Designing an antibody against a Streptomyces ATP/GTP-binding protein

An arginine stood out among the threonines and serines of a site made mostly of β-strands. The site belonged to an ATP/GTP-binding protein from Streptomyces, possibly represented here by a single domain, and the binder was an antibody Fv. All structures and binding effects below were computed, not observed.

Target sequence: MLLEGPAVVSPTAAGTYMVGVPVWMWVRQGQTTWGPNSASASAGGITVRATATVSRVVWSMGDGSSVTCTGPGTPYTASRGMADSPDCGHRFKATSAGGPGGRYQGTATSKWDIDWAVTGSGQTGQLTEVRQSAFTVAVGEIQVVGQ

Starting heavy and light chains: VH: EVQLQQSGPELVQPGASVKISCKTSGYNFLYKIMHWVKQSHGKSLEWIGGILPYTGIASYKQSFKDKATLTVDKSSSTAYMELNSLTSEDSAVYYCATTGLLYWGQGTLVTVSA VL: DILLTQSPAILSVSPGERVSFSCRASQSVSKLLHWFQQRINGSPRLLIEYASILVSGIPSRFSGSGSGTDFTLTINSVESEDIADYYCQQDKSFPTTFGSGTKLEIK

Computed backbone of the complex, before any changes:
Amino acid sequence: MLLEGPAVVSPTAAGTYMVGVPVWMWVRQGQTTWGPNSASASAGGITVRATATVSRVVWSMGDGSSVTCTGPGTPYTASRGMADSPDCGHRFKATSAGGPGGRYQGTATSKWDIDWAVTGSGQTGQLTEVRQSAFTVAVGEIQVVGQ
Amino acid sequence: EVQLQQSGPELVQPGASVKISCKTSGYNFLYKIMHWVKQSHGKSLEWIGGILPYTGIASYKQSFKDKATLTVDKSSSTAYMELNSLTSEDSAVYYCATTGLLYWGQGTLVTVSA
Amino acid sequence: DILLTQSPAILSVSPGERVSFSCRASQSVSKLLHWFQQRINGSPRLLIEYASILVSGIPSRFSGSGSGTDFTLTINSVESEDIADYYCQQDKSFPTTFGSGTKLEIK
């Protein structure tokens, strides 16, 4: 069974966010990045089945803050304007200019809960695994007074 | 808001059974393991088992395999734990907890007295 | 099963003092060690996960460190609301287990 880190869609490395703008964090819900992810193996008449699900994602935003999200996040659309994410969001308080390449260095860490059972014997168990994905985000101040 | 609301206190006789409910709201019940934890008076926490509602498959600590039965009702987003053949050693507060032990119910006191 | 031993069983400190809680595992749990607080008549509350990651909403005076078998929870300036029992928990090996607990008292 392959378990991967979150498929981060937002924050995006493309473009620049502004200080104080709501950032909506969300991930693609793939079988190997979000689950449910099931697998089985058989040997000698014994079958083991396992199902893995993500219980939460811890977002280290690179600005010293962390955000815990228990769902995949809500995709942002332009019609949402300046609204905060309903379930998984962050607002940066400072620009990323002091960081490597002018970017905050973030990580998204998924906690995978694995529930397994041995067919025919009634044996079961649970395991925990963690997987991490890196992301970067540029945060600037684009407060240009219009002429 | 995530809520785990457990059923009320139980006073039971030795040898009886009790079924504790944990009604949930505000999160994806189907894909988060529901855990059950025992706490005897003045003692530490002891994990009993967990159930993934998506599959209905429960796992138990060995010492609880013949004591506890975990079930779910998907339609009401409610988890249950049944304790059988009760003795005074089963007197404790029992908790449900989910989302990797992030969210906890308020606890259910079970008292076994003869 | 992995045994988690917490020491001491009771810590008595004055408000504002720094306090550290010890958790020792009978075998390596890598960083899959978590810390809980339980106030009197309350449910357990997750404070620190993966040895050192502060859970959202937990005051920054709490911190955690360690890997393998030796872990520490630290409150850098104890407040009266921190009176509680503290437990470590491992979920590296099935079944998940909790430590013996340390009671924090304010003098």

Residues were numbered sequentially along each chain, without an antibody numbering scheme. The arginine, target R56, formed a salt bridge with light E49 and hydrogen bonds with the backbone of heavy T99 and G100. Each candidate was made from the best design so far, called the template, and compared with it.

The first candidate combined heavy K32R and L52R, and its predicted binding was judged far worse. Heavy K32 had hydrogen-bonded to the backbone of target V54, S55 and T70, while heavy L52 had rested against target T51 and D115. The variant could not be placed reliably on the target, and either arginine might have been responsible.

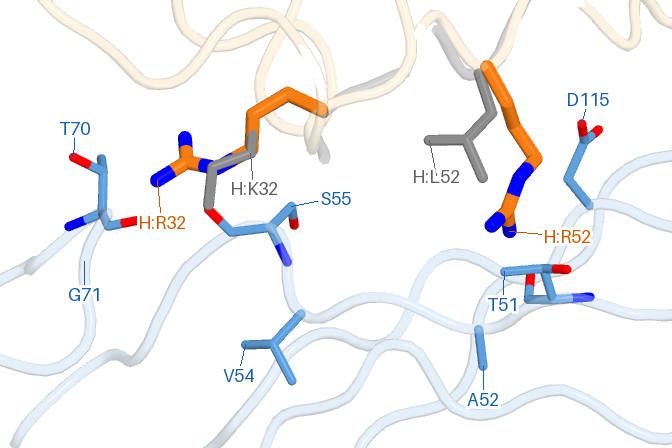
Heavy K32R and L52R laid onto the earlier pose near target T51, S55, T70 and D115, with old side chains gray, new ones orange and target residues blue. Only one of the repeated predictions is pictured each time, with dashes for its possible hydrogen bonds; some don't hold up in repeat predictions, and the text doesn't count them.

With heavy I57F, the computed binding was essentially unchanged. The isoleucine had packed against target A117, whereas the ring only grazed target R49 and D115. A hydrogen bond gained elsewhere may have offset one that was lost, and the template stayed.

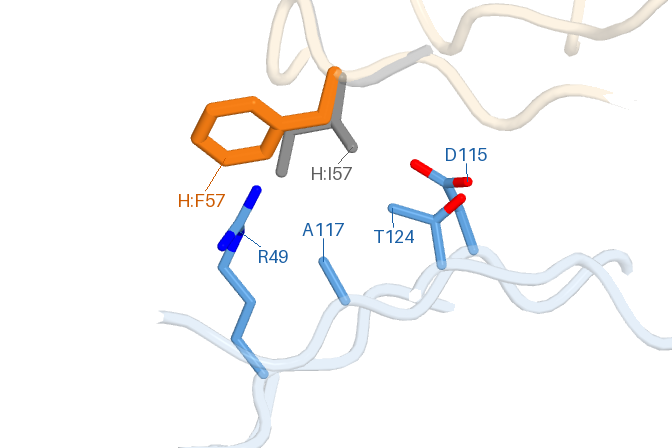
Heavy I57F with target R49, D115 and A117.

Heavy S59R was expected to bind far less avidly than the template. The serine, in CDR-H2, had lain along target T124, G125 and Q126, hydrogen-bonding to the first two and to target D115. No dependable pose emerged for the arginine, which was probably too long for so close a fit.

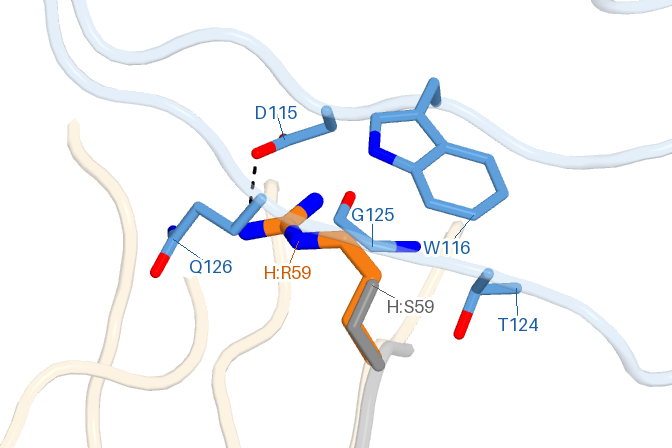
Heavy S59R with target D115, T124, G125 and Q126.

The heavy G50W candidate was also judged far worse in predicted binding. The glycine backbone had made a hydrogen bond to target Q126, which was enclosed by heavy I33, heavy W47 and light F94. An indole presumably found no room there, and the complex could not be modelled with confidence.

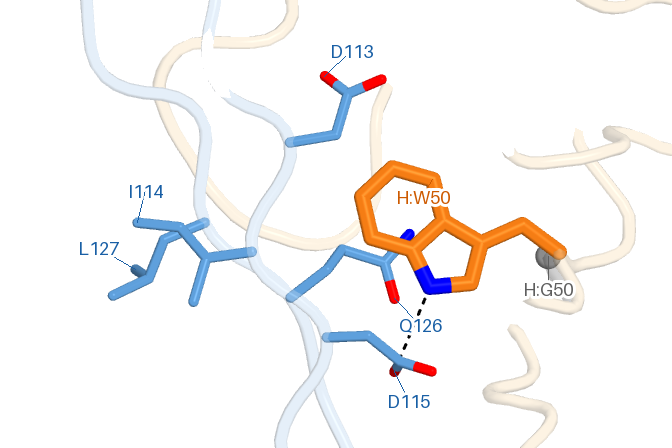
Heavy G50W with target D113, D115 and Q126.

For heavy K32Y together with G100D, the prediction was greatly weakened binding. Tyrosine removed the amine that had reached the target backbone, and aspartate added bulk and charge where the CDR-H3 backbone met target R56. No convincing pose remained, and the two effects could not be separated.

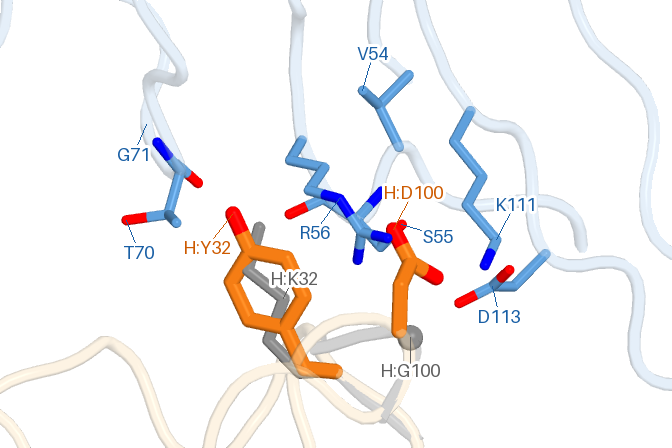
Heavy K32Y and G100D laid onto the earlier pose near target S55, R56 and T70.

Heavy L52R alone was expected to bind more avidly, and it became the template. The arginine kept the leucine's packing against target T51 and D115, added a salt bridge to D115, and hydrogen-bonded to target T53 and the backbone of target D113. This polar patch apparently suited a guanidinium group well enough to outweigh the packing lost by heavy Y54 and T55. By inference, heavy K32R had caused the first candidate's setback.

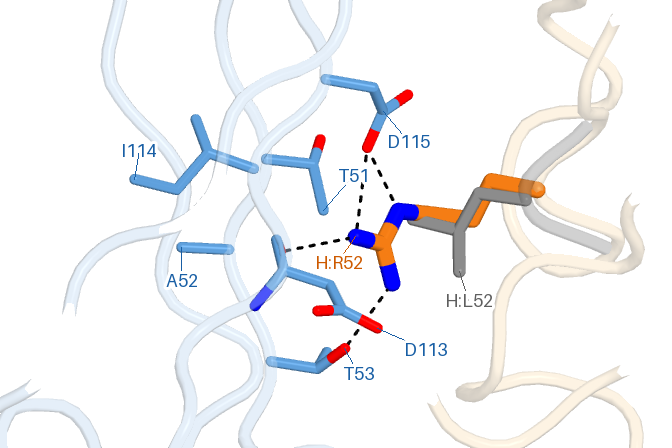
Heavy L52R with target T51, T53, D113 and D115.

Heavy G100D was then assessed by itself, and its predicted binding was far worse. The glycine's backbone hydrogen bond to target R56 gave way to an uncertain pose. An acid beside an arginine might seem attractive, but this loop probably needed glycine's small size or conformational freedom. Since this swap was so damaging alone, the effect of heavy K32Y remained unknown.

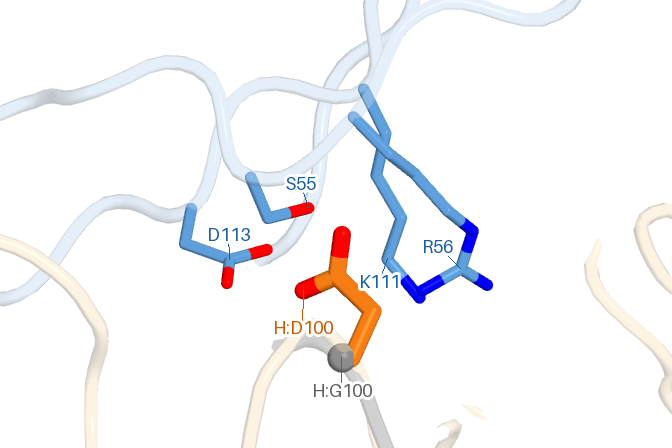
Heavy G100D laid onto the earlier pose near target R56, K111 and D113.

With light D91L, the computed binding weakened sharply. The aspartate, in CDR-L3, had formed a salt bridge with target K111 and a hydrogen bond with target T128. Leucine was similar in size but could make neither, which may explain why the variant had no reliable pose.

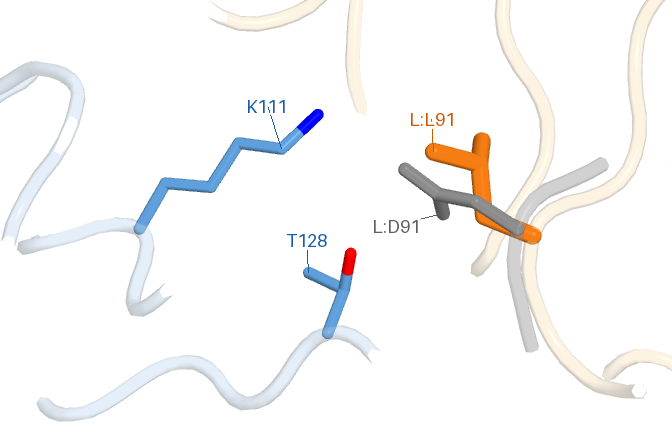
Light D91L laid onto the earlier pose near target K111 and T128.

The candidate with heavy Y27S and light I53K was expected to bind more avidly, and both swaps entered the template. Heavy position 27 made no lasting target contact before or after. Light I53 had packed against target V58, but the lysine found no stable partner, and heavy K32 lost its hydrogen bond to target V54. The contacts did not explain the gain, and neither swap could be credited individually.

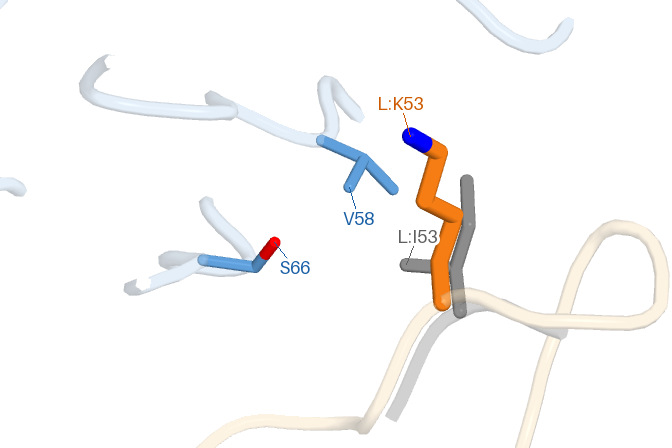
Light I53K with target V58 and S66.

Heavy I57F returned alongside light L32K, and predicted binding was judged better, so both were carried forward. The phenylalanine gave up target A117 and merely brushed target D115. In CDR-L1, a leucine that had hardly reached target T128 and V130 became a lysine that hydrogen-bonded to the T128 backbone and formed a salt bridge with target E129. Elsewhere, light D91 lost its bridge to target K111. The lysine was the likelier source of the gain, since heavy I57F had been neutral on an earlier template, but it was never tested alone.

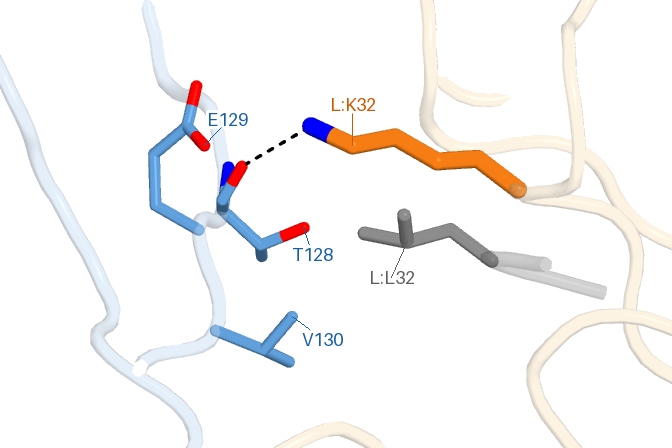
Light L32K with target T128, E129 and V130.

For heavy Y103L, the prediction was much weaker binding. The tyrosine, at the end of CDR-H3, had packed against target T70 in a loop, and with leucine the pose became uncertain. The broad ring may have covered the threonine, or supported its own loop, in a way that a smaller branched side chain could not.

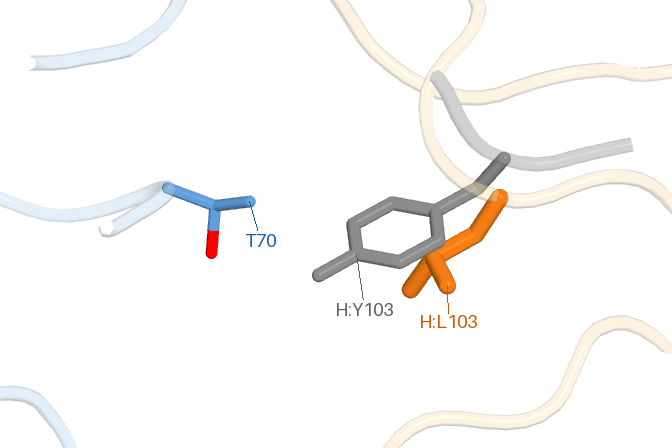
Heavy Y103L with target T70.

Heavy Y103T with light E49Y was likewise expected to bind far less avidly. The pair removed both the ring on target T70 and the framework carboxylate paired with target R56, leaving no trustworthy pose. The result agreed with a need for a large ring at heavy 103, but it did not isolate the value of the salt bridge.

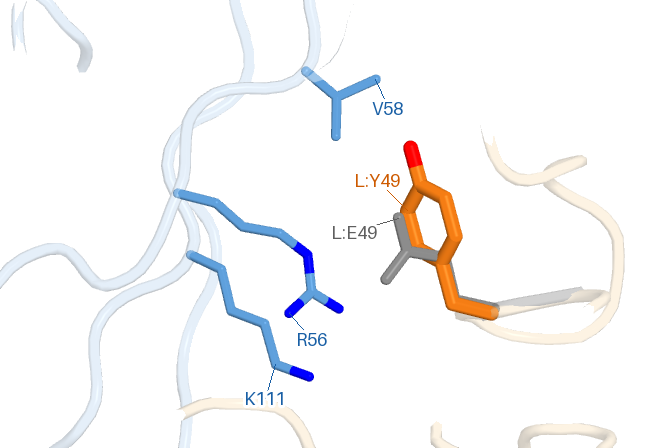
Light E49Y laid onto the earlier pose near target R56, V58 and K111.

The candidate with heavy I51R and S59Q was judged worse in predicted binding. The isoleucine had only skimmed target Q126, and the arginine made no consistent contact. The glutamine hydrogen-bonded to target D115 and Q126 but gave up the serine's bond to target T124 and its packing on target G125. Despite new contacts with target T51 and R49, heavy G50 lost its bond to target Q126, and heavy Y31 and I33 lost some packing. Either longer side chain could have shifted CDR-H2.

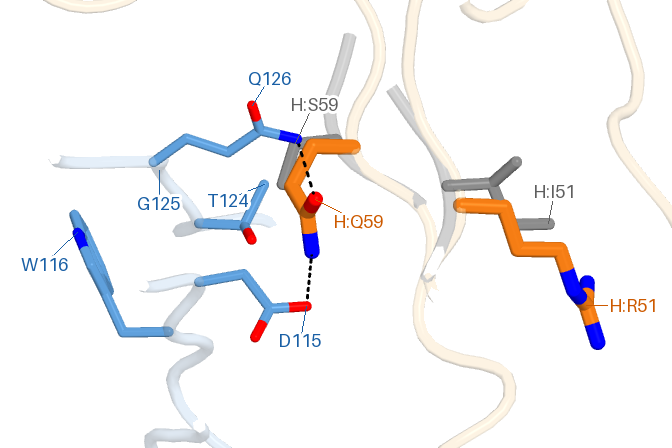
Heavy S59Q and I51R with target D115, T124, G125 and Q126.

With heavy F57Y and light F94G, the computed binding fell steeply. The tyrosine packed against target R49, where the phenylalanine had only brushed target D115. Light F94 had covered target G125 and Q126, whereas glycine scarcely reached Q126, and heavy S59 also lost contact with G125. Removal of the light-chain ring was the more plausible cause, although the swaps were not separated.

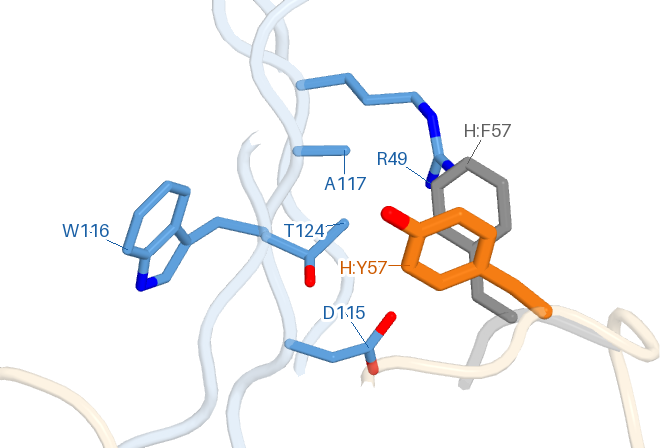
Heavy F57Y with target R49, D115 and A117.

The best design therefore carried heavy Y27S, L52R and I57F with light L32K and I53K. It had a confidently modelled interface and was predicted to bind far better than the starting antibody.

Final heavy and light chains: VH: EVQLQQSGPELVQPGASVKISCKTSGSNFLYKIMHWVKQSHGKSLEWIGGIRPYTGFASYKQSFKDKATLTVDKSSSTAYMELNSLTSEDSAVYYCATTGLLYWGQGTLVTVSA VL: DILLTQSPAILSVSPGERVSFSCRASQSVSKKLHWFQQRINGSPRLLIEYASKLVSGIPSRFSGSGSGTDFTLTINSVESEDIADYYCQQDKSFPTTFGSGTKLEIK

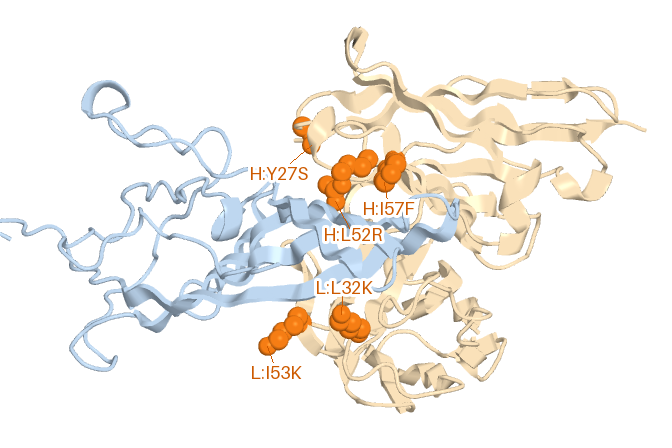
The final complex, with the target pale blue, the binder pale orange and side chains that differ from the start as orange spheres.

For this target, the predictions favored basic side chains placed within reach of its acids: arginine at heavy 52 for target D115 and, less certainly, lysine at light 32 for target E129. They favored keeping lysine at heavy 32 against the target backbone at S55 and T70, and aspartate at light 91 beside target T128. Glutamate at light 49 remained the partner of target R56, though its contribution was never isolated.

Where the chains approached closely, small residues were preferred: glycine at heavy 50 and 100 and serine at heavy 59. Aromatic rings were favored at heavy 103 against target T70 and probably at light 94 against target G125 and Q126, while heavy 57 accepted either isoleucine or phenylalanine. The predictions argued against crowding the tight positions, shrinking the rings at heavy 103 and light 94, making light 91 hydrophobic, or adding a charge simply because an opposite charge lay nearby.